# Redesigning a nanobody against a YecA family protein

The target is a YecA family protein from Atopomonas: MSAAPYSALAELLAQVTPHVSPAELHGHLLGYLCAGIELDDATWLKAAGELLGQPQDVWPEALGMAMQGLRAMSAKELGEGEMAVVVLLPGDDMPLIERTRALGYWCQGFLAGFGLAGASLSLSEDAQEVLTDLAAIAQIGSEDSDTDEAEGDYMEVQEYLRVAPLLLFSEARRQLRQAQADSSQKTLH

The starting nanobody, numbered sequentially along its chain: QVQLVETGGGLVQPGGSLKLSCAASGSSLRLYPVGWYRQAPGKQRELVATMSILGVTNSEDSVKGRFTISRDNAKNTVYLQMNSLKPEDTAVYYCNADRRIGKNKDYWGQGTQVTVSS

Modelled complex:
Amino acid sequence: MSAAPYSALAELLAQVTPHVSPAELHGHLLGYLCAGIELDDATWLKAAGELLGQPQDVWPEALGMAMQGLRAMSAKELGEGEMAVVVLLPGDDMPLIERTRALGYWCQGFLAGFGLAGASLSLSEDAQEVLTDLAAIAQIGSEDSDTDEAEGDYMEVQEYLRVAPLLLFSEARRQLRQAQADSSQKTLH
Amino acid sequence: QVQLVETGGGLVQPGGSLKLSCAASGSSLRLYPVGWYRQAPGKQRELVATMSILGVTNSEDSVKGRFTISRDNAKNTVYLQMNSLKPEDTAVYYCNADRRIGKNKDYWGQGTQVTVSS
């Protein structure tokens, strides 16, 4: 995702709330989707309204359209078996401190969305480790920590965030398929 | 916890080839930067090749074009293909998985000996 989509969405969000960035919004969406449950537009827009603290009926029309586009694109990435997801972050021309904070905001959103949508999942040791790592990254965005970290450290975290959601998604989808198979077997008579 | 076990070392003549394997257990390597290091007798351990989480590779100049790092996430295994081997490549080769996100997680194998001699 290029810097232009980030900035455009940030402007739309600013018309509704000063408190939620595009990174947090996108993280929230991915957290919801990676729980493996299908997320239609109506359910997503309601969840987004709860995150923003403002229901859809007070949004600019362009924000609603952007929300639907973001869901459709992210769901398509997950459904097509991509090797890495796009993480919606400020462009590379932005100061490192801002980009690093956005990583934390993305993780905060992800944890909240995954927590809401994935409450019943049985998590493997690998999945629990991912959630612990995301929580650690989220603390960077909520504290005035080492914001002068080298560009290399930023890139390693960015690569992690592009792949880690896929591990969670794959596990959630496997559990859903197993639960459906078990239910079908129990109902065969 | 990641446990790493290297195999594939041995004695080979100059110009020969070997493929080293590093099998991981305990946790998936999919989310780790990985690498191969080597240590010759009397020398410090040196980096040979690395691969990022997204598969971006880098090799030291002395092995560039001859050694290729790869991984197979389905087998949870990292490889080092070594071609055109020279006596200077004689060393113990170590597999490494090093992720600094959250807790610093740095895992090493026990090493496998590669000996290149006529």

Every structure and binding outcome here is a computer prediction, not a measurement.

## S28N+V56R

Variant S28N+V56R has higher predicted affinity than the starting nanobody and becomes the baseline, the design that further replacements build on. In the binder's CDR2 loop, V56 has no lasting contact, whereas R56 forms a salt bridge with target E159. In CDR1, N28 gives up the serine's backbone hydrogen bond to target D126 and only grazes D126 and L167. The new charge pair is the likelier source of the gain, though neither replacement is tested alone.

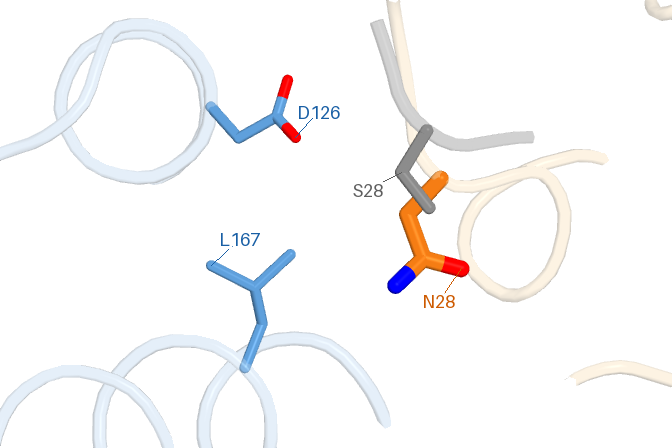
S28N beside target D126 and L167, with the old side chain in gray, the new one in orange and target residues in blue. In every panel, a dashed line is a polar contact in that particular model; some don't hold up in repeat predictions, and the text doesn't count them.

## R30P+G102P+K103R

R30P+G102P+K103R boosts predicted affinity and is carried forward. In CDR3, G102 merely brushes target D133, but P102 rests against D133, A136 and I137. R103, unlike the lysine before it, packs against target T132 and pairs with D133. These additions may outweigh the cost in CDR1, where P30 loses the arginine's hydrogen bond to the target M83 backbone and most of its contact with V163.

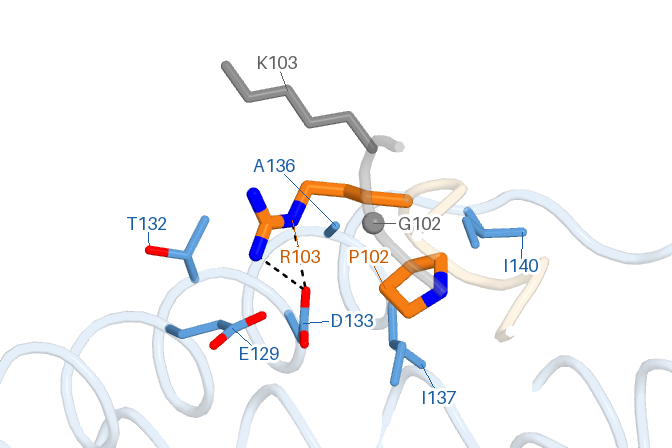
G102P and K103R with target T132, D133, A136 and I137.

## L54A+R56D+R103K

With L54A+R56D+R103K, the nanobody is expected to bind more loosely, so the baseline stays. A54 loses the leucine's contact with target R162 and its backbone hydrogen bond to E159, while binder S52 and I53 also lose their hydrogen bonds to E159. D56 puts a negative charge beside that same glutamate, and K103 lets go of the target. Any of these could contribute.

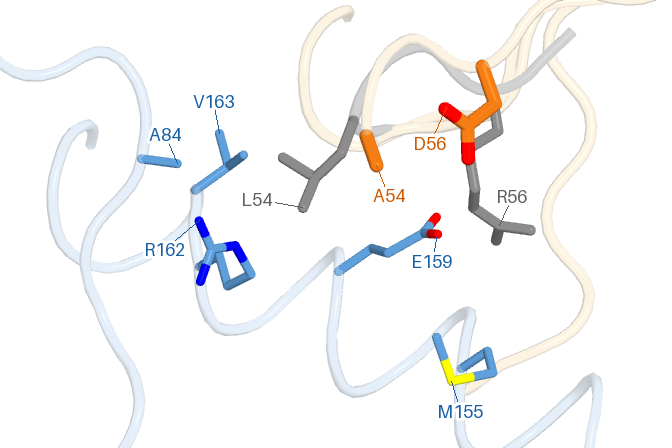
L54A and R56D near target M155, E159 and R162.

## G26N+I53P+R56Y

Variant G26N+I53P+R56Y has lower computed affinity than the baseline. N26 packs against target D126, but Y56 loses the salt bridge to E159. Binder I53 lies against target E159, Y160 and V163, whereas P53 touches only E159. Proline has no backbone NH to donate, which may explain why the backbone hydrogen bond from position 53 disappears, along with that of neighboring L54.

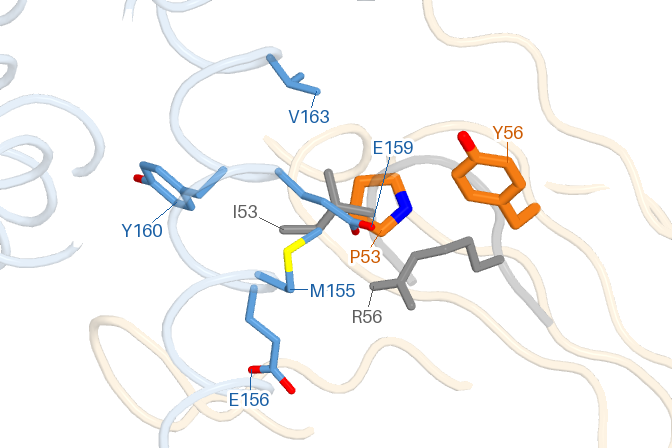
I53P and R56Y with target E159, Y160 and V163.

## L31P+I53F+R56I

L31P+I53F+R56I severely compromises predicted affinity, and no reliable bound structure emerges. In the baseline, binder L31 sits on a hydrophobic patch of target Y160, V163, A164 and L167, with binder I53 alongside. Proline may cover that patch poorly, phenylalanine may crowd it, and I56 cannot form a salt bridge with target E159, but these remain inferences.

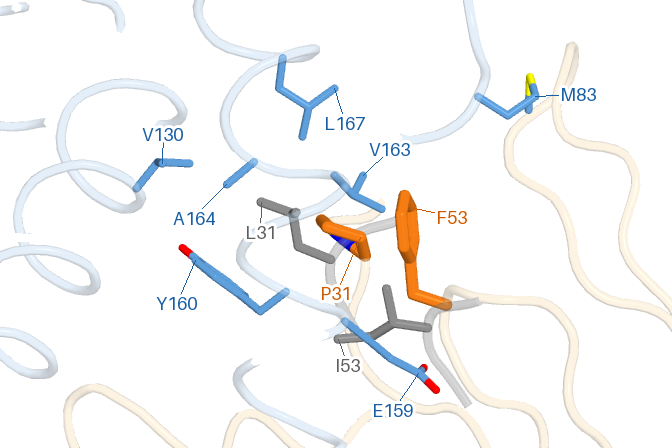
L31P and I53F laid onto the baseline's pose, near target Y160, V163, A164 and L167.

## L54A+R103K

As for L54A+R103K, it is predicted to bind far more loosely, with no trustworthy placement on the target. It removes the leucine that meets target E159 and R162 and the arginine that meets T132 and D133. The same pair does less badly when accompanied by R56D, so charge repulsion is not needed to account for that earlier decline. The contacts do not explain why the pair alone fares worse.

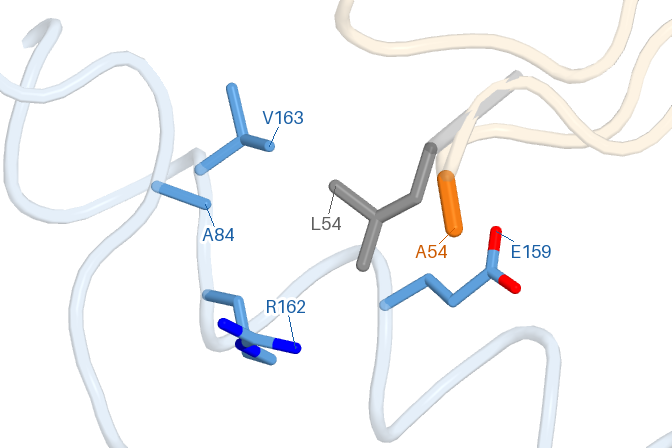
L54A overlaid on the baseline's pose, beside target E159, R162 and V163.

## L29F+D106E

Variant L29F+D106E shows higher modelled affinity and becomes the baseline. Neither position holds a steady contact with the target, before or after. Elsewhere, binder R99 gains a salt bridge to target E129 and binder K105 packs against the same residue, while binder P102 loses target A136. An indirect effect on loop shape is possible, but the contacts give no clear explanation.

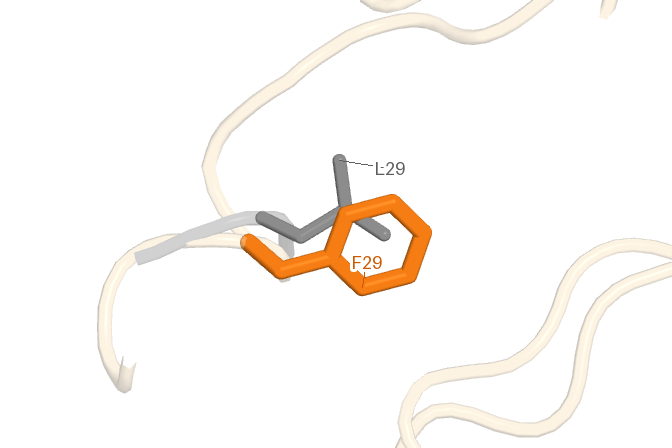
L29F, with no target residue close enough to be drawn.

## S52R+R99L+I101L

S52R+R99L+I101L raises predicted affinity, and all three replacements are kept. R52 turns the serine's hydrogen bond with target E159 into a salt bridge with added packing, as binder R56 loses its own bridge there. L99 stays against target Y160 but gives up the arginine's bridges to E129 and D133, and binder K105 picks up D133. L101 touches target D153 and V157 just as isoleucine does. Position 99 thus appears able to do without a charge, though no single replacement can take the credit.

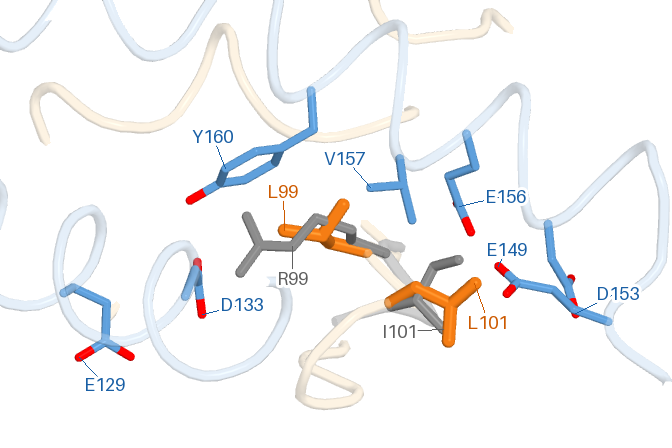
I101L and R99L among target E129, D133, D153, V157 and Y160.

## N28K+R100H+R103N

With N28K+R100H+R103N, binding is expected to be looser than the baseline's. K28 gains salt bridges to target E129 and D133, plus contact with V130 and Y160. However, H100 trades bridges to target D153 and E156 for hydrogen bonding and packing with E156, and N103 trades bridges to target E129 and D133 for a hydrogen bond to D133. The CDR3 arginines seem to be worth more on this acidic surface than the lysine's new contacts.

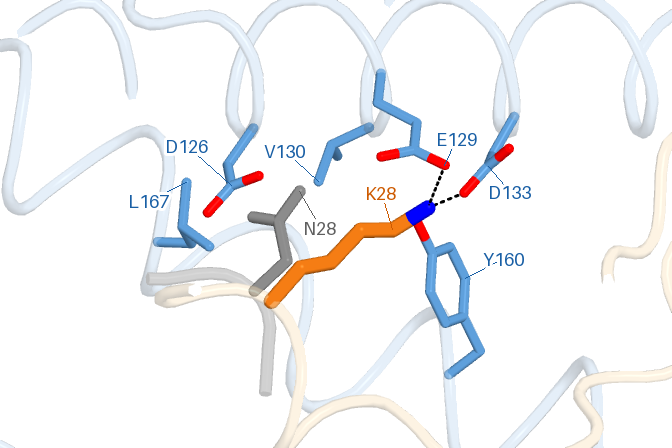
N28K with target D126, E129, V130, D133 and Y160.

## L31A+L101K

Variant L31A+L101K has far lower predicted affinity and no dependable binding arrangement. Alanine is probably too short to cover the target's Y160, V163, A164 and L167 as L31 does. K101 might in principle pair with target D153, but it also brings a charge to where leucine meets the nonpolar V157.

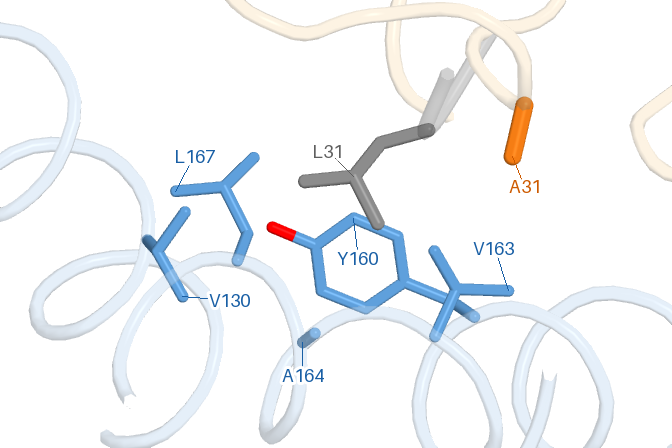
L31A facing target Y160, V163, A164 and L167.

## D98H+L99V

D98H+L99V leaves computed affinity about the same, and the baseline is unchanged. Binder D98 only skims target E156, so little is lost when H98 makes no steady contact. V99 rests on target Y160 as leucine does, suggesting that a smaller hydrophobic side chain can do this job.

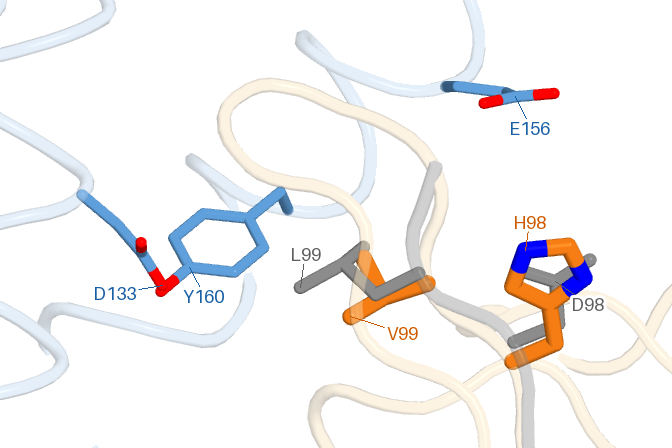
L99V and D98H near target D133, E156 and Y160.

## S27G+R52K+I53T

The nanobody carrying S27G+R52K+I53T is predicted to bind much more loosely, and its position on the target is uncertain. Glycine removes the serine hydroxyl available to target D126. K52 keeps a positive charge for target E159 but lacks arginine's broad, flat tip, and T53 puts a smaller, more polar group where isoleucine meets target Y160 and V163. Their effects cannot be separated here.

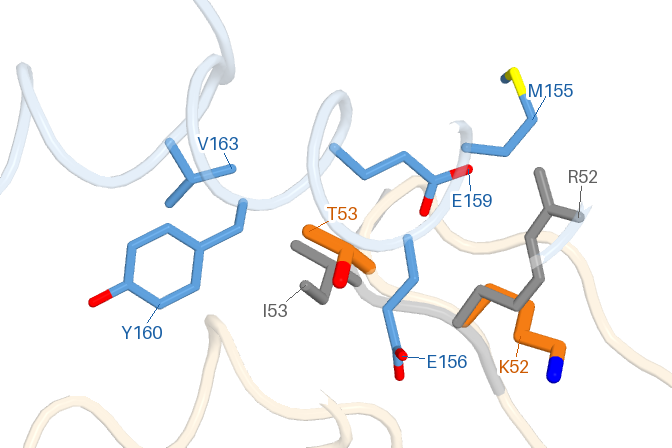
I53T and R52K placed on the baseline's pose, with target E159, Y160 and V163.

## D98K+L99K+P102K

Variant D98K+L99K+P102K falls far below the baseline in modelled affinity, with no convincing complex. Lysines might seem a natural match for an acidic target. Yet L99 lies on target Y160, and P102 on target D133, A136 and I137, so these replacements probably disturb close packing. Since position 99 accommodates arginine in earlier designs, positive charge there is unlikely to be the whole story.

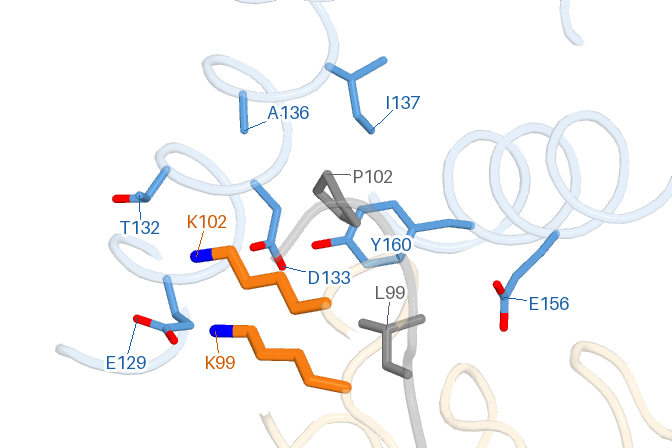
P102K and L99K superimposed on the baseline's pose, near target D133, A136, I137 and Y160.

## L54A+L99D

L54A+L99D sharply reduces predicted affinity and leaves the binding mode unresolved. Alanine shortens the side chain that reaches target E159 and R162. D99 swaps a nonpolar contact with target Y160 for a negative charge near an already acidic surface. Every design containing L54A has fared worse, which points to a role for the leucine, although L54A never appears alone.

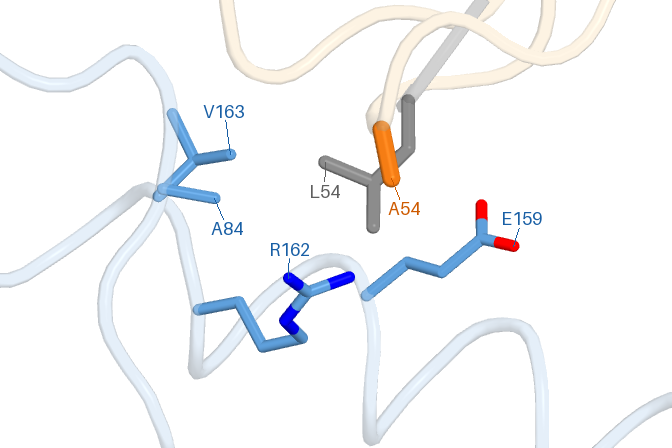
L54A beside target A84, E159, R162 and V163.

## P30K+L31K+L54M

With P30K+L31K+L54M, expected binding is far looser, and the complex is too uncertain to read contacts from. In the baseline, P30 only brushes the target, and methionine at least preserves the hydrophobic character of L54. Suspicion therefore falls mainly on K31, which would bring a charge onto the nonpolar patch around target V163 and L167.

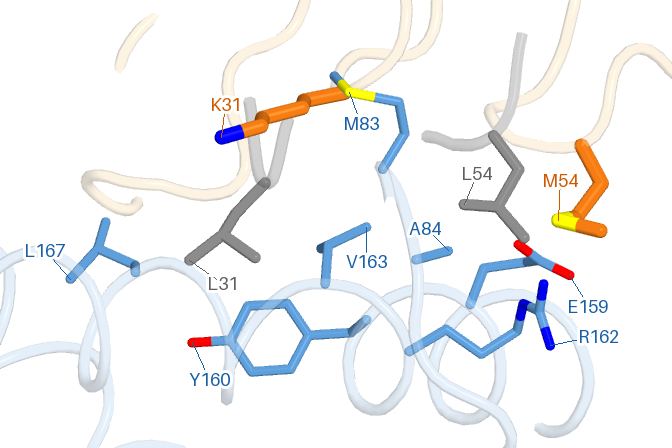
L54M and L31K with target E159, Y160, R162, V163 and L167.

## N28Y+P102W+K105S

Variant N28Y+P102W+K105S has much lower predicted affinity than the baseline. W102 spreads farther than proline, reaching target E156, V157 and Y160, but binder R100 loses its salt bridges to target D153 and E156. S105 drops the lysine's bridges to target E129 and D133. Y28 leaves target D126 for L167, and binder S27 loses its backbone hydrogen bond to D126. Extra bulk appears to be a poor substitute for this polar network.

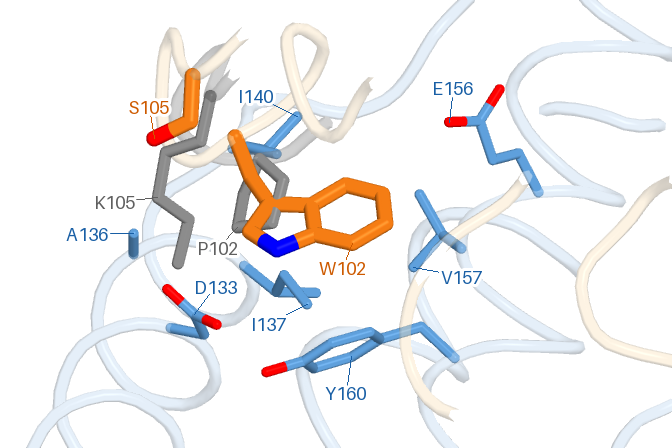
P102W and K105S with target D133, I137, E156, V157 and Y160.

## G26L+P33R+L54Y

G26L+P33R+L54Y greatly weakens computed affinity, and no credible bound pose is found. In the baseline, G26 and P33 make only glancing contact with target D126 and E156, respectively, but glycine and proline often shape a loop. Tyrosine may also be too bulky for the place L54 occupies beside target E159 and R162. Which change matters most is unclear.

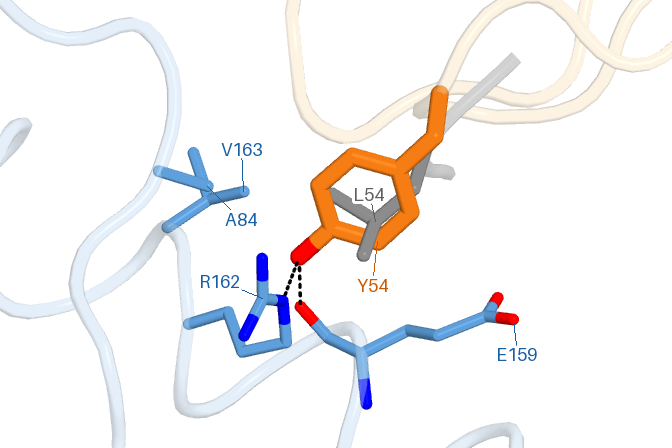
L54Y near target A84, E159, R162 and V163.

## The final design

The best design overall is the baseline reached with S52R+R99L+I101L, which also carries S28N+V56R, R30P+G102P+K103R and L29F+D106E. Its predicted binding is far better than the starting nanobody's, and its interface is modelled with confidence.

Its sequence is: QVQLVETGGGLVQPGGSLKLSCAASGSNFPLYPVGWYRQAPGKQRELVATMRILGRTNSEDSVKGRFTISRDNAKNTVYLQMNSLKPEDTAVYYCNADLRLPRNKEYWGQGTQVTVSS

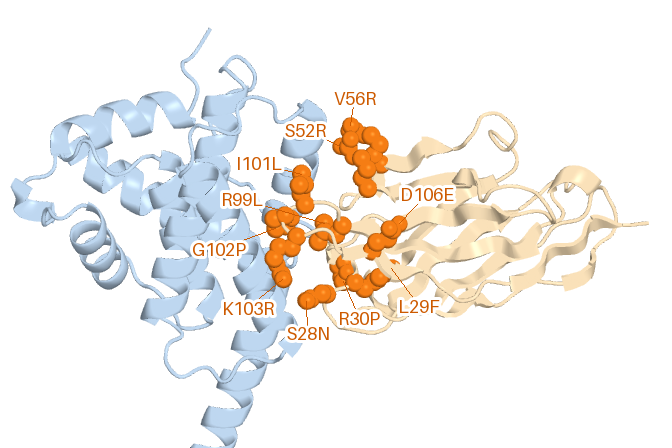
The whole final complex, with the target in pale blue, the binder in pale orange and the side chains that differ from the start as orange spheres.

## What this target wants from a binder

The predictions favor hydrophobic side chains on the exposed nonpolar parts of the target's helices. Binder L31 covers target Y160, V163, A164 and L167, with binder I53 and L99 also meeting Y160, and valine appears acceptable at 99. Binder L101 reaches target V157, while the compact P102 fits against target A136 and I137.

Around that core, they favor well-placed positive charges: binder R52 for target E159, R100 for target D153 and E156, and R103 and K105 for target E129 and D133. Hydrogen bonds complete the interface, from the binder's small polar S27 and N28 to target D126, and from the backbone of binder I53 and L54 to target E159.

Designs are predicted to do worse when they shrink or charge binder L31, replace I53 or L54, strip the basic side chains from 100, 103 and 105, or put lysine or tryptophan at 102. Because replacements come in groups, these are patterns rather than verdicts on single residues. Overall, the predictions favor charge where it can reach an acidic partner and moderately sized nonpolar side chains where the two proteins pack closely.